# A helical minibinder against a Methylophilus BLUF domain

The starting design was an 82-residue minibinder that lay against a BLUF domain-containing protein from Methylophilus, using its first two helices.

Target: MKFVLYTSVLNQEHYDVMAVPAIVRTARTENSIHGITGVLLFDGLNFTQYFEGQEEAVDVLWHNIQRDKRHKNIIVVLTGHQEGRLYDDWGMGYIDISDNEIDIESCISAADFSVDIFKQTISRLDVE

Starting binder: SLNVDPIDLSAAGDPVKIQKYVFRMQARVIMKMQRKGVDMKPVVDRMKGLFAELDKAKTLAEQKAVYKEMVDVLEENDARLQ

Predicted starting complex, target first:
């Protein structure tokens, strides 16, 4: 399996009230078709997304994410290959988070950060 | 999951925290409406109008007033959507 974990910022210059709902709906539809699983976090300004699947499918999705005008300032936190999946139940889980629930920025900046630590950190949040 | 109180929209409130709350809550309310099959058009249209007012606001007081209205609209709709 290939995975990508990245952060980005909502693009407010061409902001559409439907932007975040549309991102989630499209991700769920296309990820299910292409065997991609993962989770998208949104705190009102910042996106954090983890996704995983077969390398070709992940590479296509990653290319499309980089071209998406609905966000900007895309920063890869981690990418690589691993055995199996972290998320096997949903095409794309969605979590809205407050600054008081988890400090994602501190989590992903830690020297010992890994995708397993990421999953453990968010495991108690309410996923849609 | 809400981290901003309407009282926090006073003159001492943090505009960035209010903005983040509005965008989170907007996504939450719209996705709830989609899931429940509720007509989103009135809320989407109202929020589009409020963002246009926000773009025209020239003072902090004007911006805060628009944010307060956005919060009021979103919280009323969230409460109705149980």
């Amino acid at each position: 399996m290939k995975f990508v974990l990245y952060t980005s910022v909502l693009n407010q210059e061409h902001y559409d009230v439907m932007a975040v709902p549309a991102i989630v709906r499209t991700a769920r539809t296309e990820n299910s078709i292409h065997g991609i699983t993962g989770v998208l976090l949104f705190d009102g300004l910042n996106f954090t997304q983890y996704f995983e699947g077969q390398e070709e499918a992940v590479d296509v999705l990653w290319h499309n994410i980089q071209r998406d005008k609905r966000h900007k300032n895309i920063i890869v936190v981690l990418t690589g290959h691993q055995e199996g999946r972290l998320y096997d139940d949903w095409g794309m889980g969605y979590i809205d988070i407050s600054d008081n629930e988890i400090d994602i920025e501190s989590c992903i900046s830690a020297a010992d950060f890994s995708v397993d630590i990421f999953k453990q950190t968010i495991s108690r949040l309410d996923v849609e | 999951s809400l981290n901003v109180d309407p009282i926090d929209l006073s003159a001492a409130g943090d505009p960035v925290k209010i903005q983040k709350y509005v965008f989170r809550m907007q996504a939450r309310v719209i996705m709830k409406m989609q899931r429940k099959g509720v007509d989103m058009k009135p809320v989407v249209d109202r929020m589009k109008g409020l963002f246009a007012e926000l773009d025209k606001a020239k003072t902090l007081a004007e911006q805060k007033a628009v944010y307060k209205e956005m919060v009021d609209v979103l919280e009323e709709n969230d409460a109705r959507l149980q």

Helix 1 supplied most of the interface. Its K20 paired with the target's D43 and D99, and its F23 sat among target residues L10, Q12, Y15, F42 and G44. Further along, the binder's A27, I30 and M31 covered the target helix around V20 and P21, while helix 2 leaned on target V17 and M18. All structures and shifts in binding described here were computed by a model assessing predicted interfaces, and none was measured.

## The pocket at target Y15 and its neighbours

F23Y+Q26E+A27R made predicted affinity fall sharply from the start. The model could not place this mutant with confidence, so its contacts offered no explanation. Crowding by an arginine where alanine had faced target V20 was one possibility. The starting design remained the current lead.

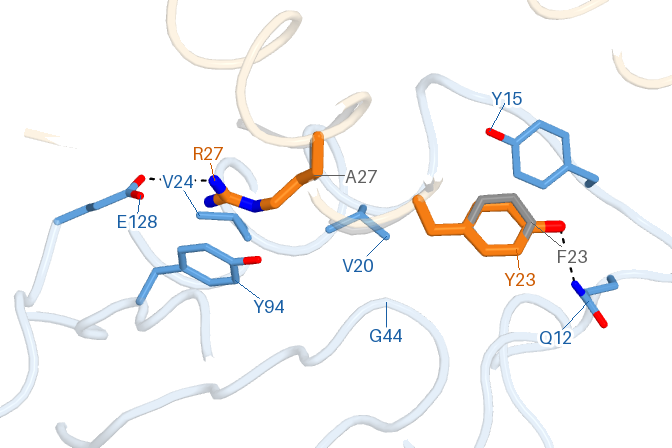
F23Y and A27R near target Q12, Y15 and V20, with old side chains gray, new ones orange and target residues blue. The close-ups each come from a single predicted structure, whose polar contacts are dashed; the text counts only contacts that most of the models share.

F23Y+K48R came out ahead in the prediction and became the current lead. Tyrosine kept the phenylalanine's contacts, reached target L45 and hydrogen-bonded to target Q12. On helix 2, where lysine had only grazed target V17, arginine rested against it and formed a salt bridge with target D16. Either new polar interaction could have helped.

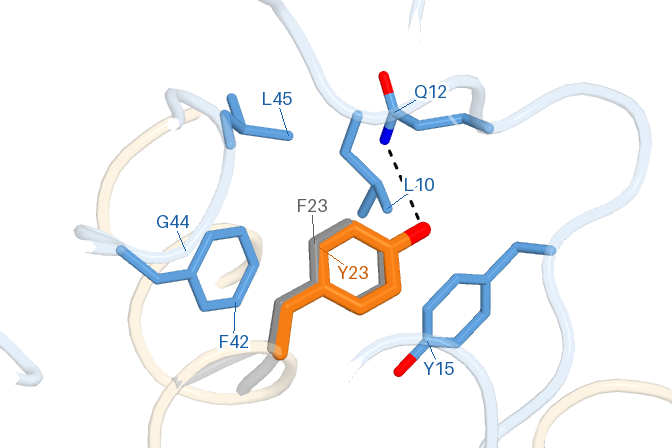
F23Y among target L10, Q12, Y15, F42, G44 and L45.

K20E+Y23W+R28K was expected to be a much weaker binder than the current lead. Glutamate put a negative charge near target D43 and D99 and lost the lysine's contacts. Tryptophan gave up target F42, G44 and L45, along with the Q12 hydrogen bond. Position 28 stayed barely within reach of target D96.

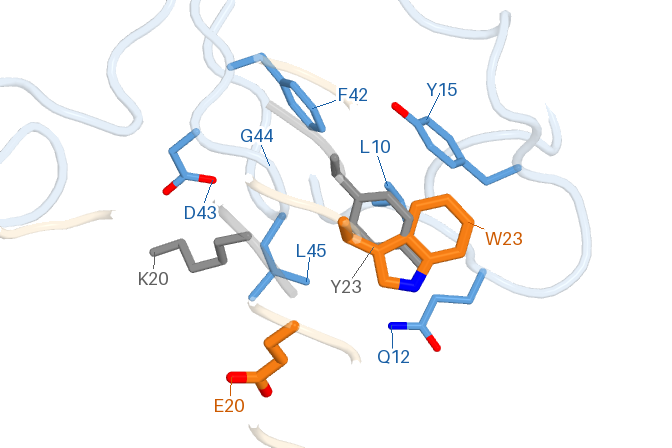
Y23W and K20E beside target Y15, F42, D43 and G44.

With Y23Q+R48K, predicted affinity fell. Glutamine touched only the F42 and G44 side of the target pocket, and lysine lost the bridge to target D16, so both recently improved positions had given something up.

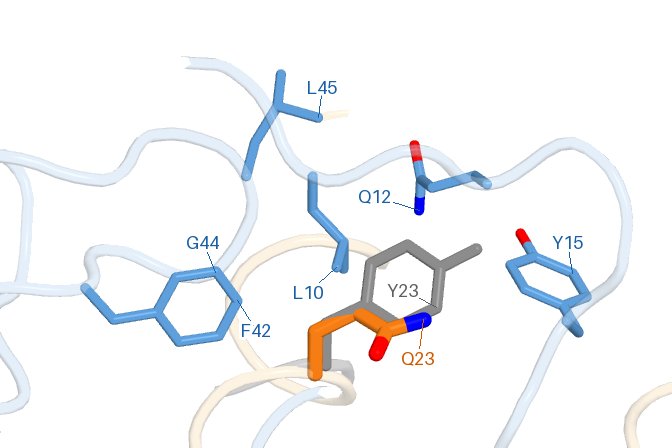
Y23Q among target L10, Q12, Y15, F42 and G44.

Y23G+M31F also came out behind in the prediction. Glycine all but emptied the pocket. Phenylalanine kept methionine's contacts with target P21, V24 and Y94 and added E128, but apparently could not make up for the missing tyrosine.

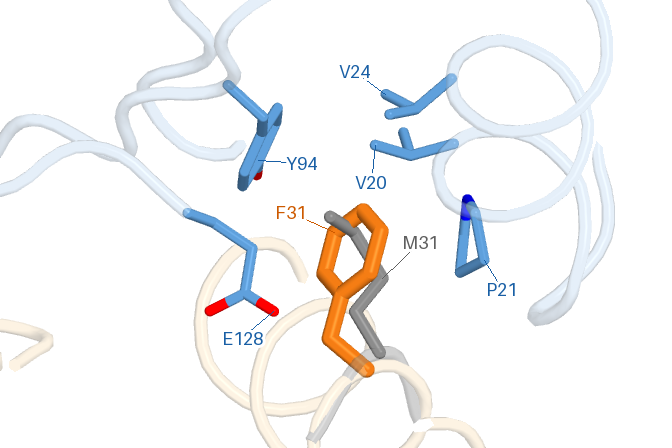
M31F against target P21, V24, Y94 and E128.

For M31G+F51Y, the fall in predicted affinity was large. Glycine left the target's P21, V24 and Y94 patch almost uncovered and may have loosened the binder's helix. The new tyrosine at 51 kept target V17 but lost Y15.

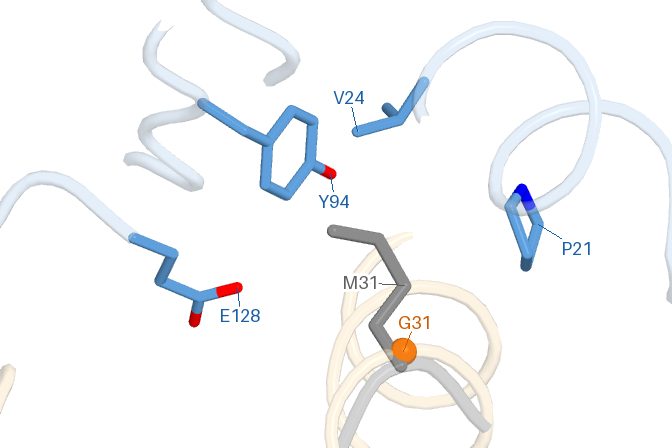
M31G opposite target P21, V24 and Y94.

K20H+R48K finished far behind in the prediction. Histidine, shorter and mostly uncharged, still touched target G44 and L45 but bridged to neither D43 nor D99. With the link to target D16 gone too, lost charge pairing was the likely cause.

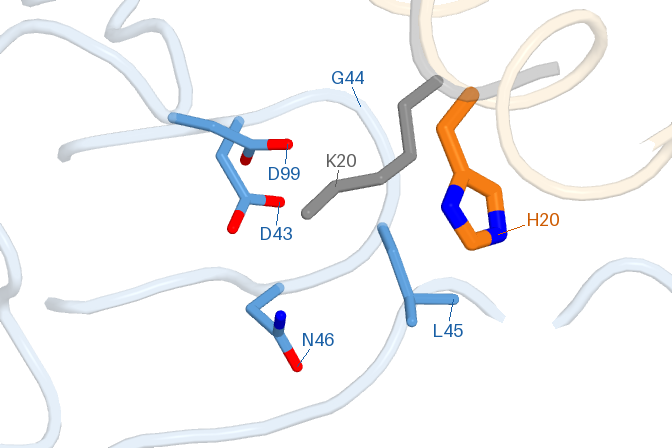
K20H near target D43, G44, L45 and D99.

## The edge at target M18 and R25

Predicted affinity rose with Q34E+M47Q, which became the current lead. Glutamine 34 had only brushed the target, whereas glutamate formed a salt bridge with target R25. Position 47 skimmed target V17 before and after, making the new charge pair the more plausible source of the gain.

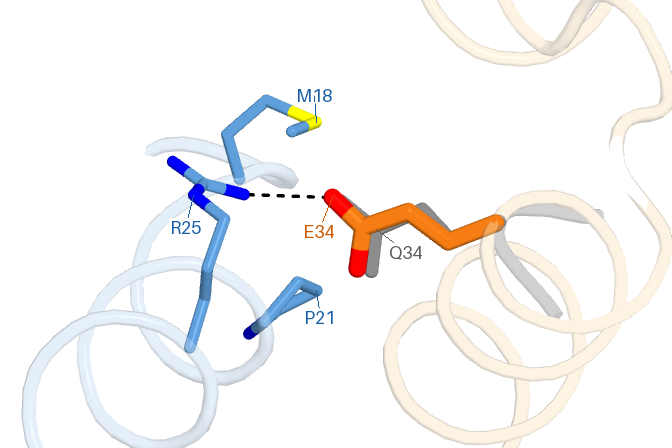
Q34E beside target M18, P21 and R25.

P15V+M40Y+V73I was expected to be a stronger binder again and took over as the current lead. Tyrosine retained methionine's contact with target M18 and added a hydrogen bond to target R25, suiting a spot where hydrophobic surface met a charge. Binder positions 15 and 73 had no persistent target contact before or after, though indirect effects could not be excluded.

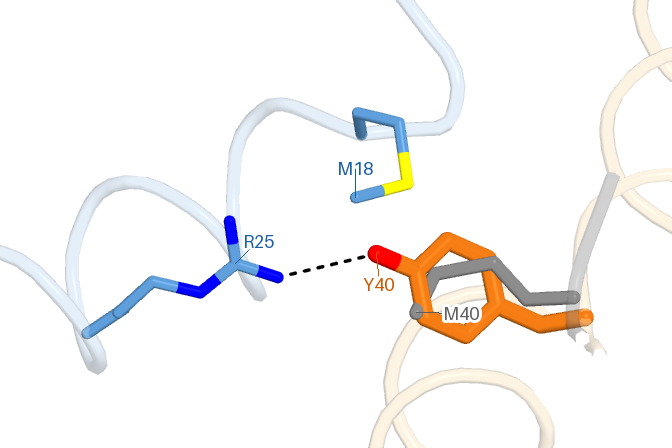
M40Y beside target M18 and R25.

Y23R+E34Q lowered predicted affinity. Arginine reproduced the tyrosine's contacts and even bonded to the backbone of target G44, although a charge may sit poorly in that partly hydrophobic pocket. The glutamine lost the bridge to target R25, consistent with that pair having mattered.

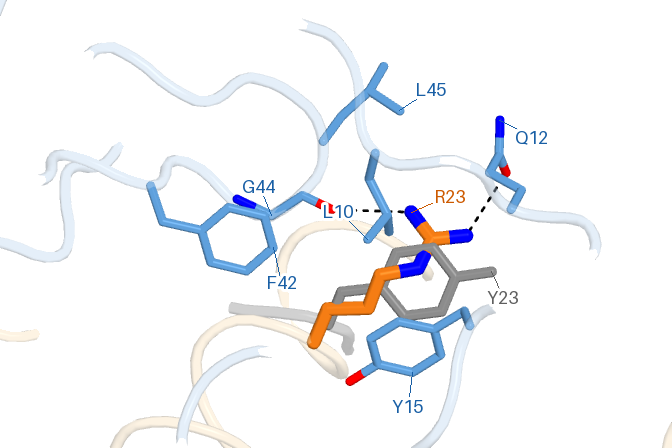
Y23R among target L10, Q12, Y15, F42 and G44.

## Along helix 1 and across to helix 2

Q26M+R35K left predicted affinity about unchanged, and the current lead stayed. Methionine kept target V17 but lost the hydrogen bond to Y15, while lysine let go of target E128. Neither polar contact looked essential, though new contacts from binder V44 and R48 to target V17 may have compensated.

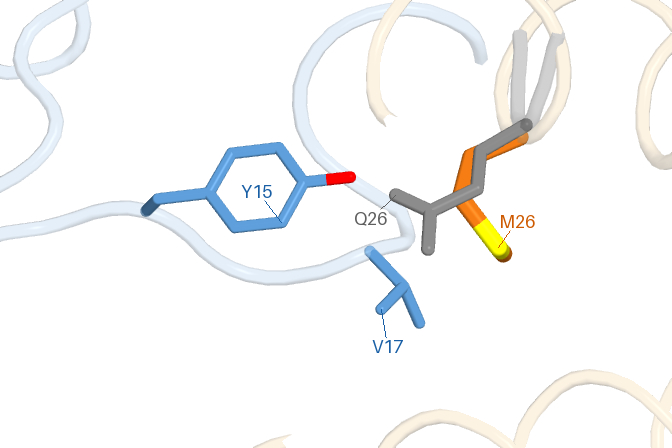
Q26M next to target Y15 and V17.

Q26T+M31L came out level in the prediction and was not carried forward. Threonine likewise touched target V17 without bonding to Y15. Leucine covered the same target P21, V24 and Y94 as methionine, suggesting that this patch accepted another hydrophobic side chain of similar size.

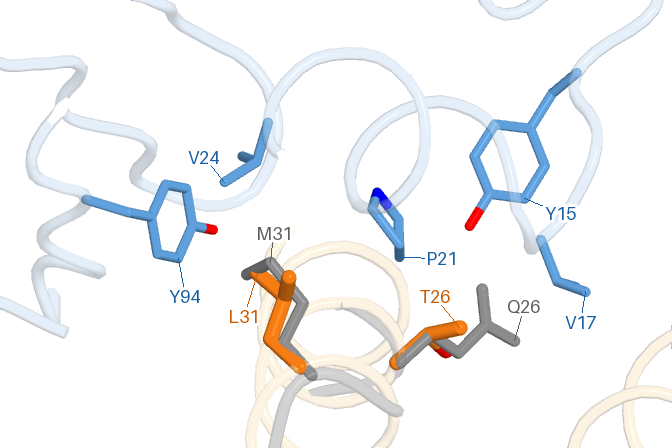
M31L and Q26T facing target Y15, V17, P21, V24 and Y94.

Y23F+R28W+R48K was expected to be a weaker binder. Phenylalanine filled the pocket but could not hydrogen-bond to target Q12. Binder R28, by now paired with target D96, gave way to a tryptophan resting on target E128, and lysine again failed to bridge to target D16. The polar losses probably added up.

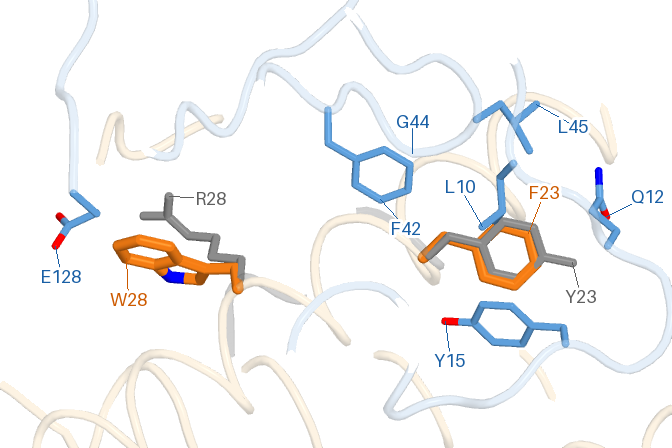
Y23F and R28W with target Q12, Y15, F42 and E128.

K20N+Q47V sent predicted affinity steeply down. Short, neutral asparagine touched only target G44, abandoning D43 and D99, and binder Q19 and Y23 both lost their bonds to target Q12. Valine met target V17 as glutamine had, which pointed suspicion at position 20.

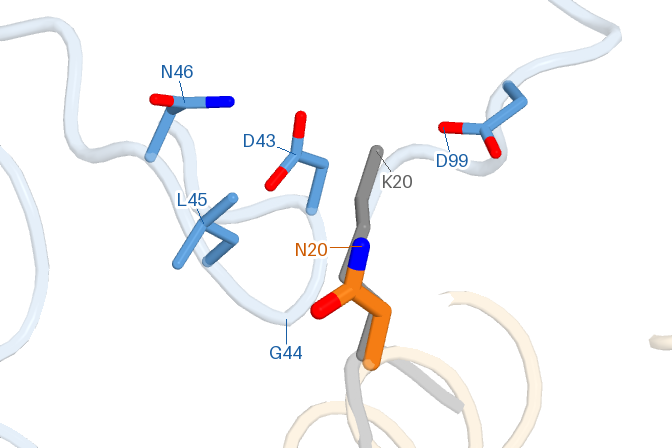
K20N near target D43, G44, L45 and D99.

Y40L+Q47Y fell far behind in the prediction. Leucine kept target M18 but lost the hydrogen bond to R25, and tyrosine 47 still met target V17. The contacts did not explain so large a drop, since the same bond had vanished in Q26M+R35K at no net cost.

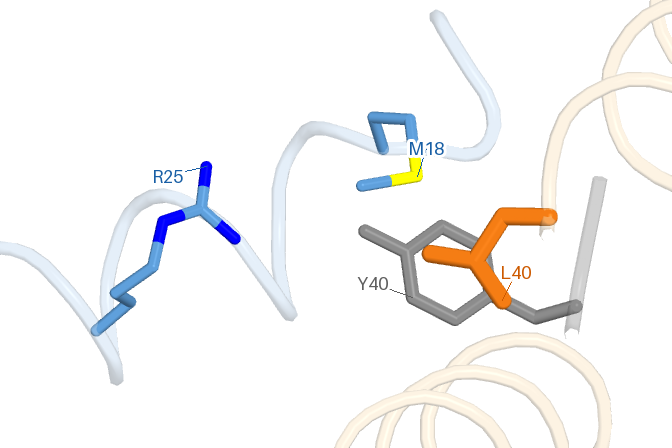
Y40L beside target M18 and R25.

With Y23N+A27L+I30L, the design was expected to be a far weaker binder. Asparagine hydrogen-bonded to target Y15 and the G44 backbone but lost L10 and Q12. Leucine 27 added target P21 and Y94 to alanine's V20 and F42, while leucine 30 kept P21 but released V17 and M18. The extra bulk at 27 may have wedged the helix away.

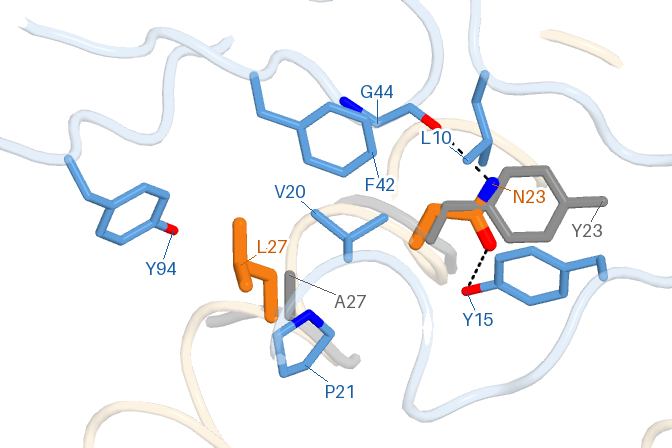
Y23N and A27L with target Y15, V20, P21, F42, G44 and Y94.

Y23F+A27I produced another large fall in predicted affinity. Phenylalanine kept the pocket contacts without the bond to target Q12. Isoleucine reached target P21 and Y94, but binder R28 and Y40 lost their polar links to target D96 and R25. Every larger residue tried at 27 had accompanied a steep loss, suggesting a tight space, although none was tested alone.

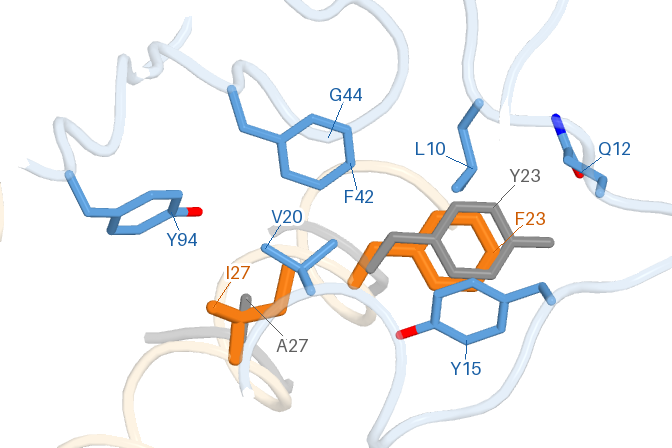
Y23F and A27I among target Q12, Y15, V20, F42 and Y94.

## The acidic loops at target D43 and D99

R24L+Q26V roughly tied in the prediction, leaving the current lead in place. Leucine traded arginine's bridge to target D96 and contact with S98 for contacts with F42 and G44, perhaps an even exchange. Valine kept target V17, and the bond to Y15 again seemed dispensable.

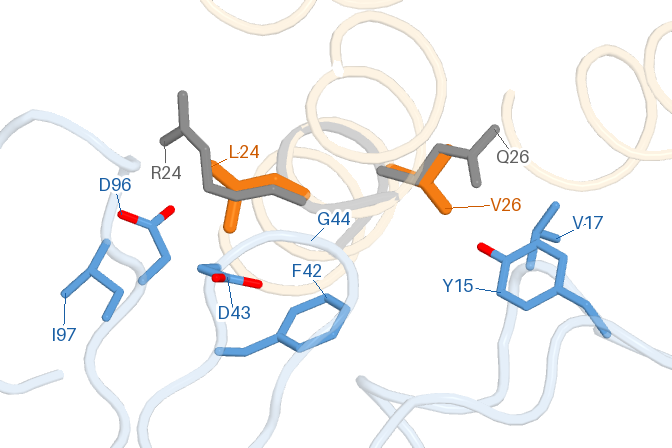
R24L and Q26V near target Y15, V17, F42, D43 and D96.

V16M+K20T came out behind in the prediction. Binder position 16 merely shifted from grazing target L45 to grazing Q12. Threonine touched only target G44 and, like every other replacement for the lysine, lost the bridges to D43 and D99.

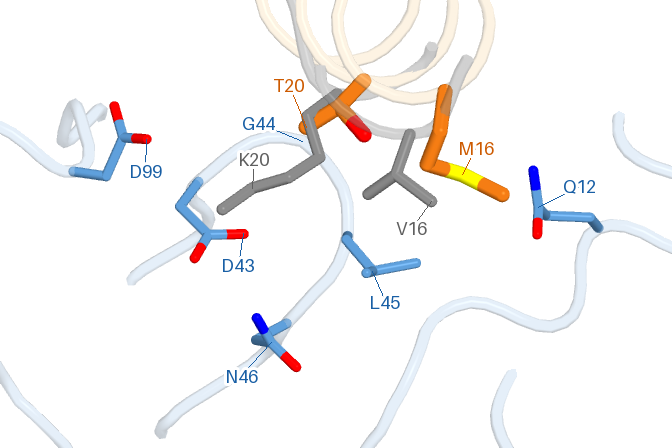
K20T and V16M near target Q12, D43, G44, L45 and D99.

## What the target wants

The best design carried P15V+F23Y+Q34E+M40Y+M47Q+K48R+V73I. It had a confidently modelled interface and was expected to be a much stronger binder than the start.

Final binder: SLNVDPIDLSAAGDVVKIQKYVYRMQARVIMKMERKGVDYKPVVDRQRGLFAELDKAKTLAEQKAVYKEMVDILEENDARLQ

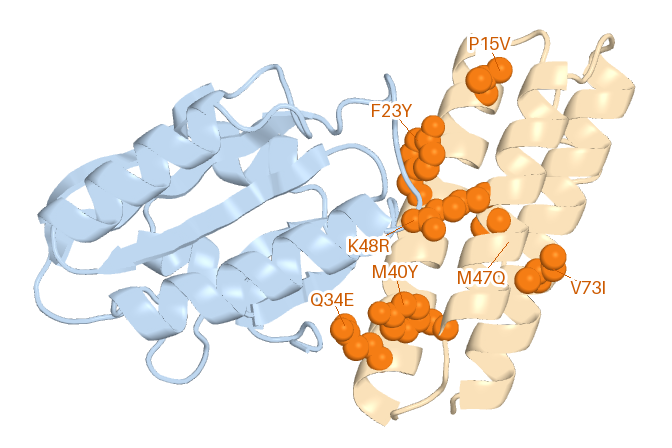
The final complex, with the target pale blue, the binder pale orange and side chains that differ from the start as orange spheres.

Because changes always came in groups, the lessons for single positions were inferences. The predictions favored a long, positive side chain at binder position 20, where lysine reached target D43 and D99, and tyrosine at 23, filling the pocket while bonding to target Q12. Across the target helix, they favored little alanine at 27 and a hydrophobic residue such as methionine or leucine at 31, with I30 and F51 covering target V17. At the edges, they favored binder E34 and Y40 against target R25, and binder R48 against target D16.

Binder positions 24, 26 and 35 looked more forgiving. The predictions argued against an acidic or short neutral residue at 20, replacing the tyrosine at 23, bulk at 27, glycine at 31, and surrendering the charge pairs at 34 and 48.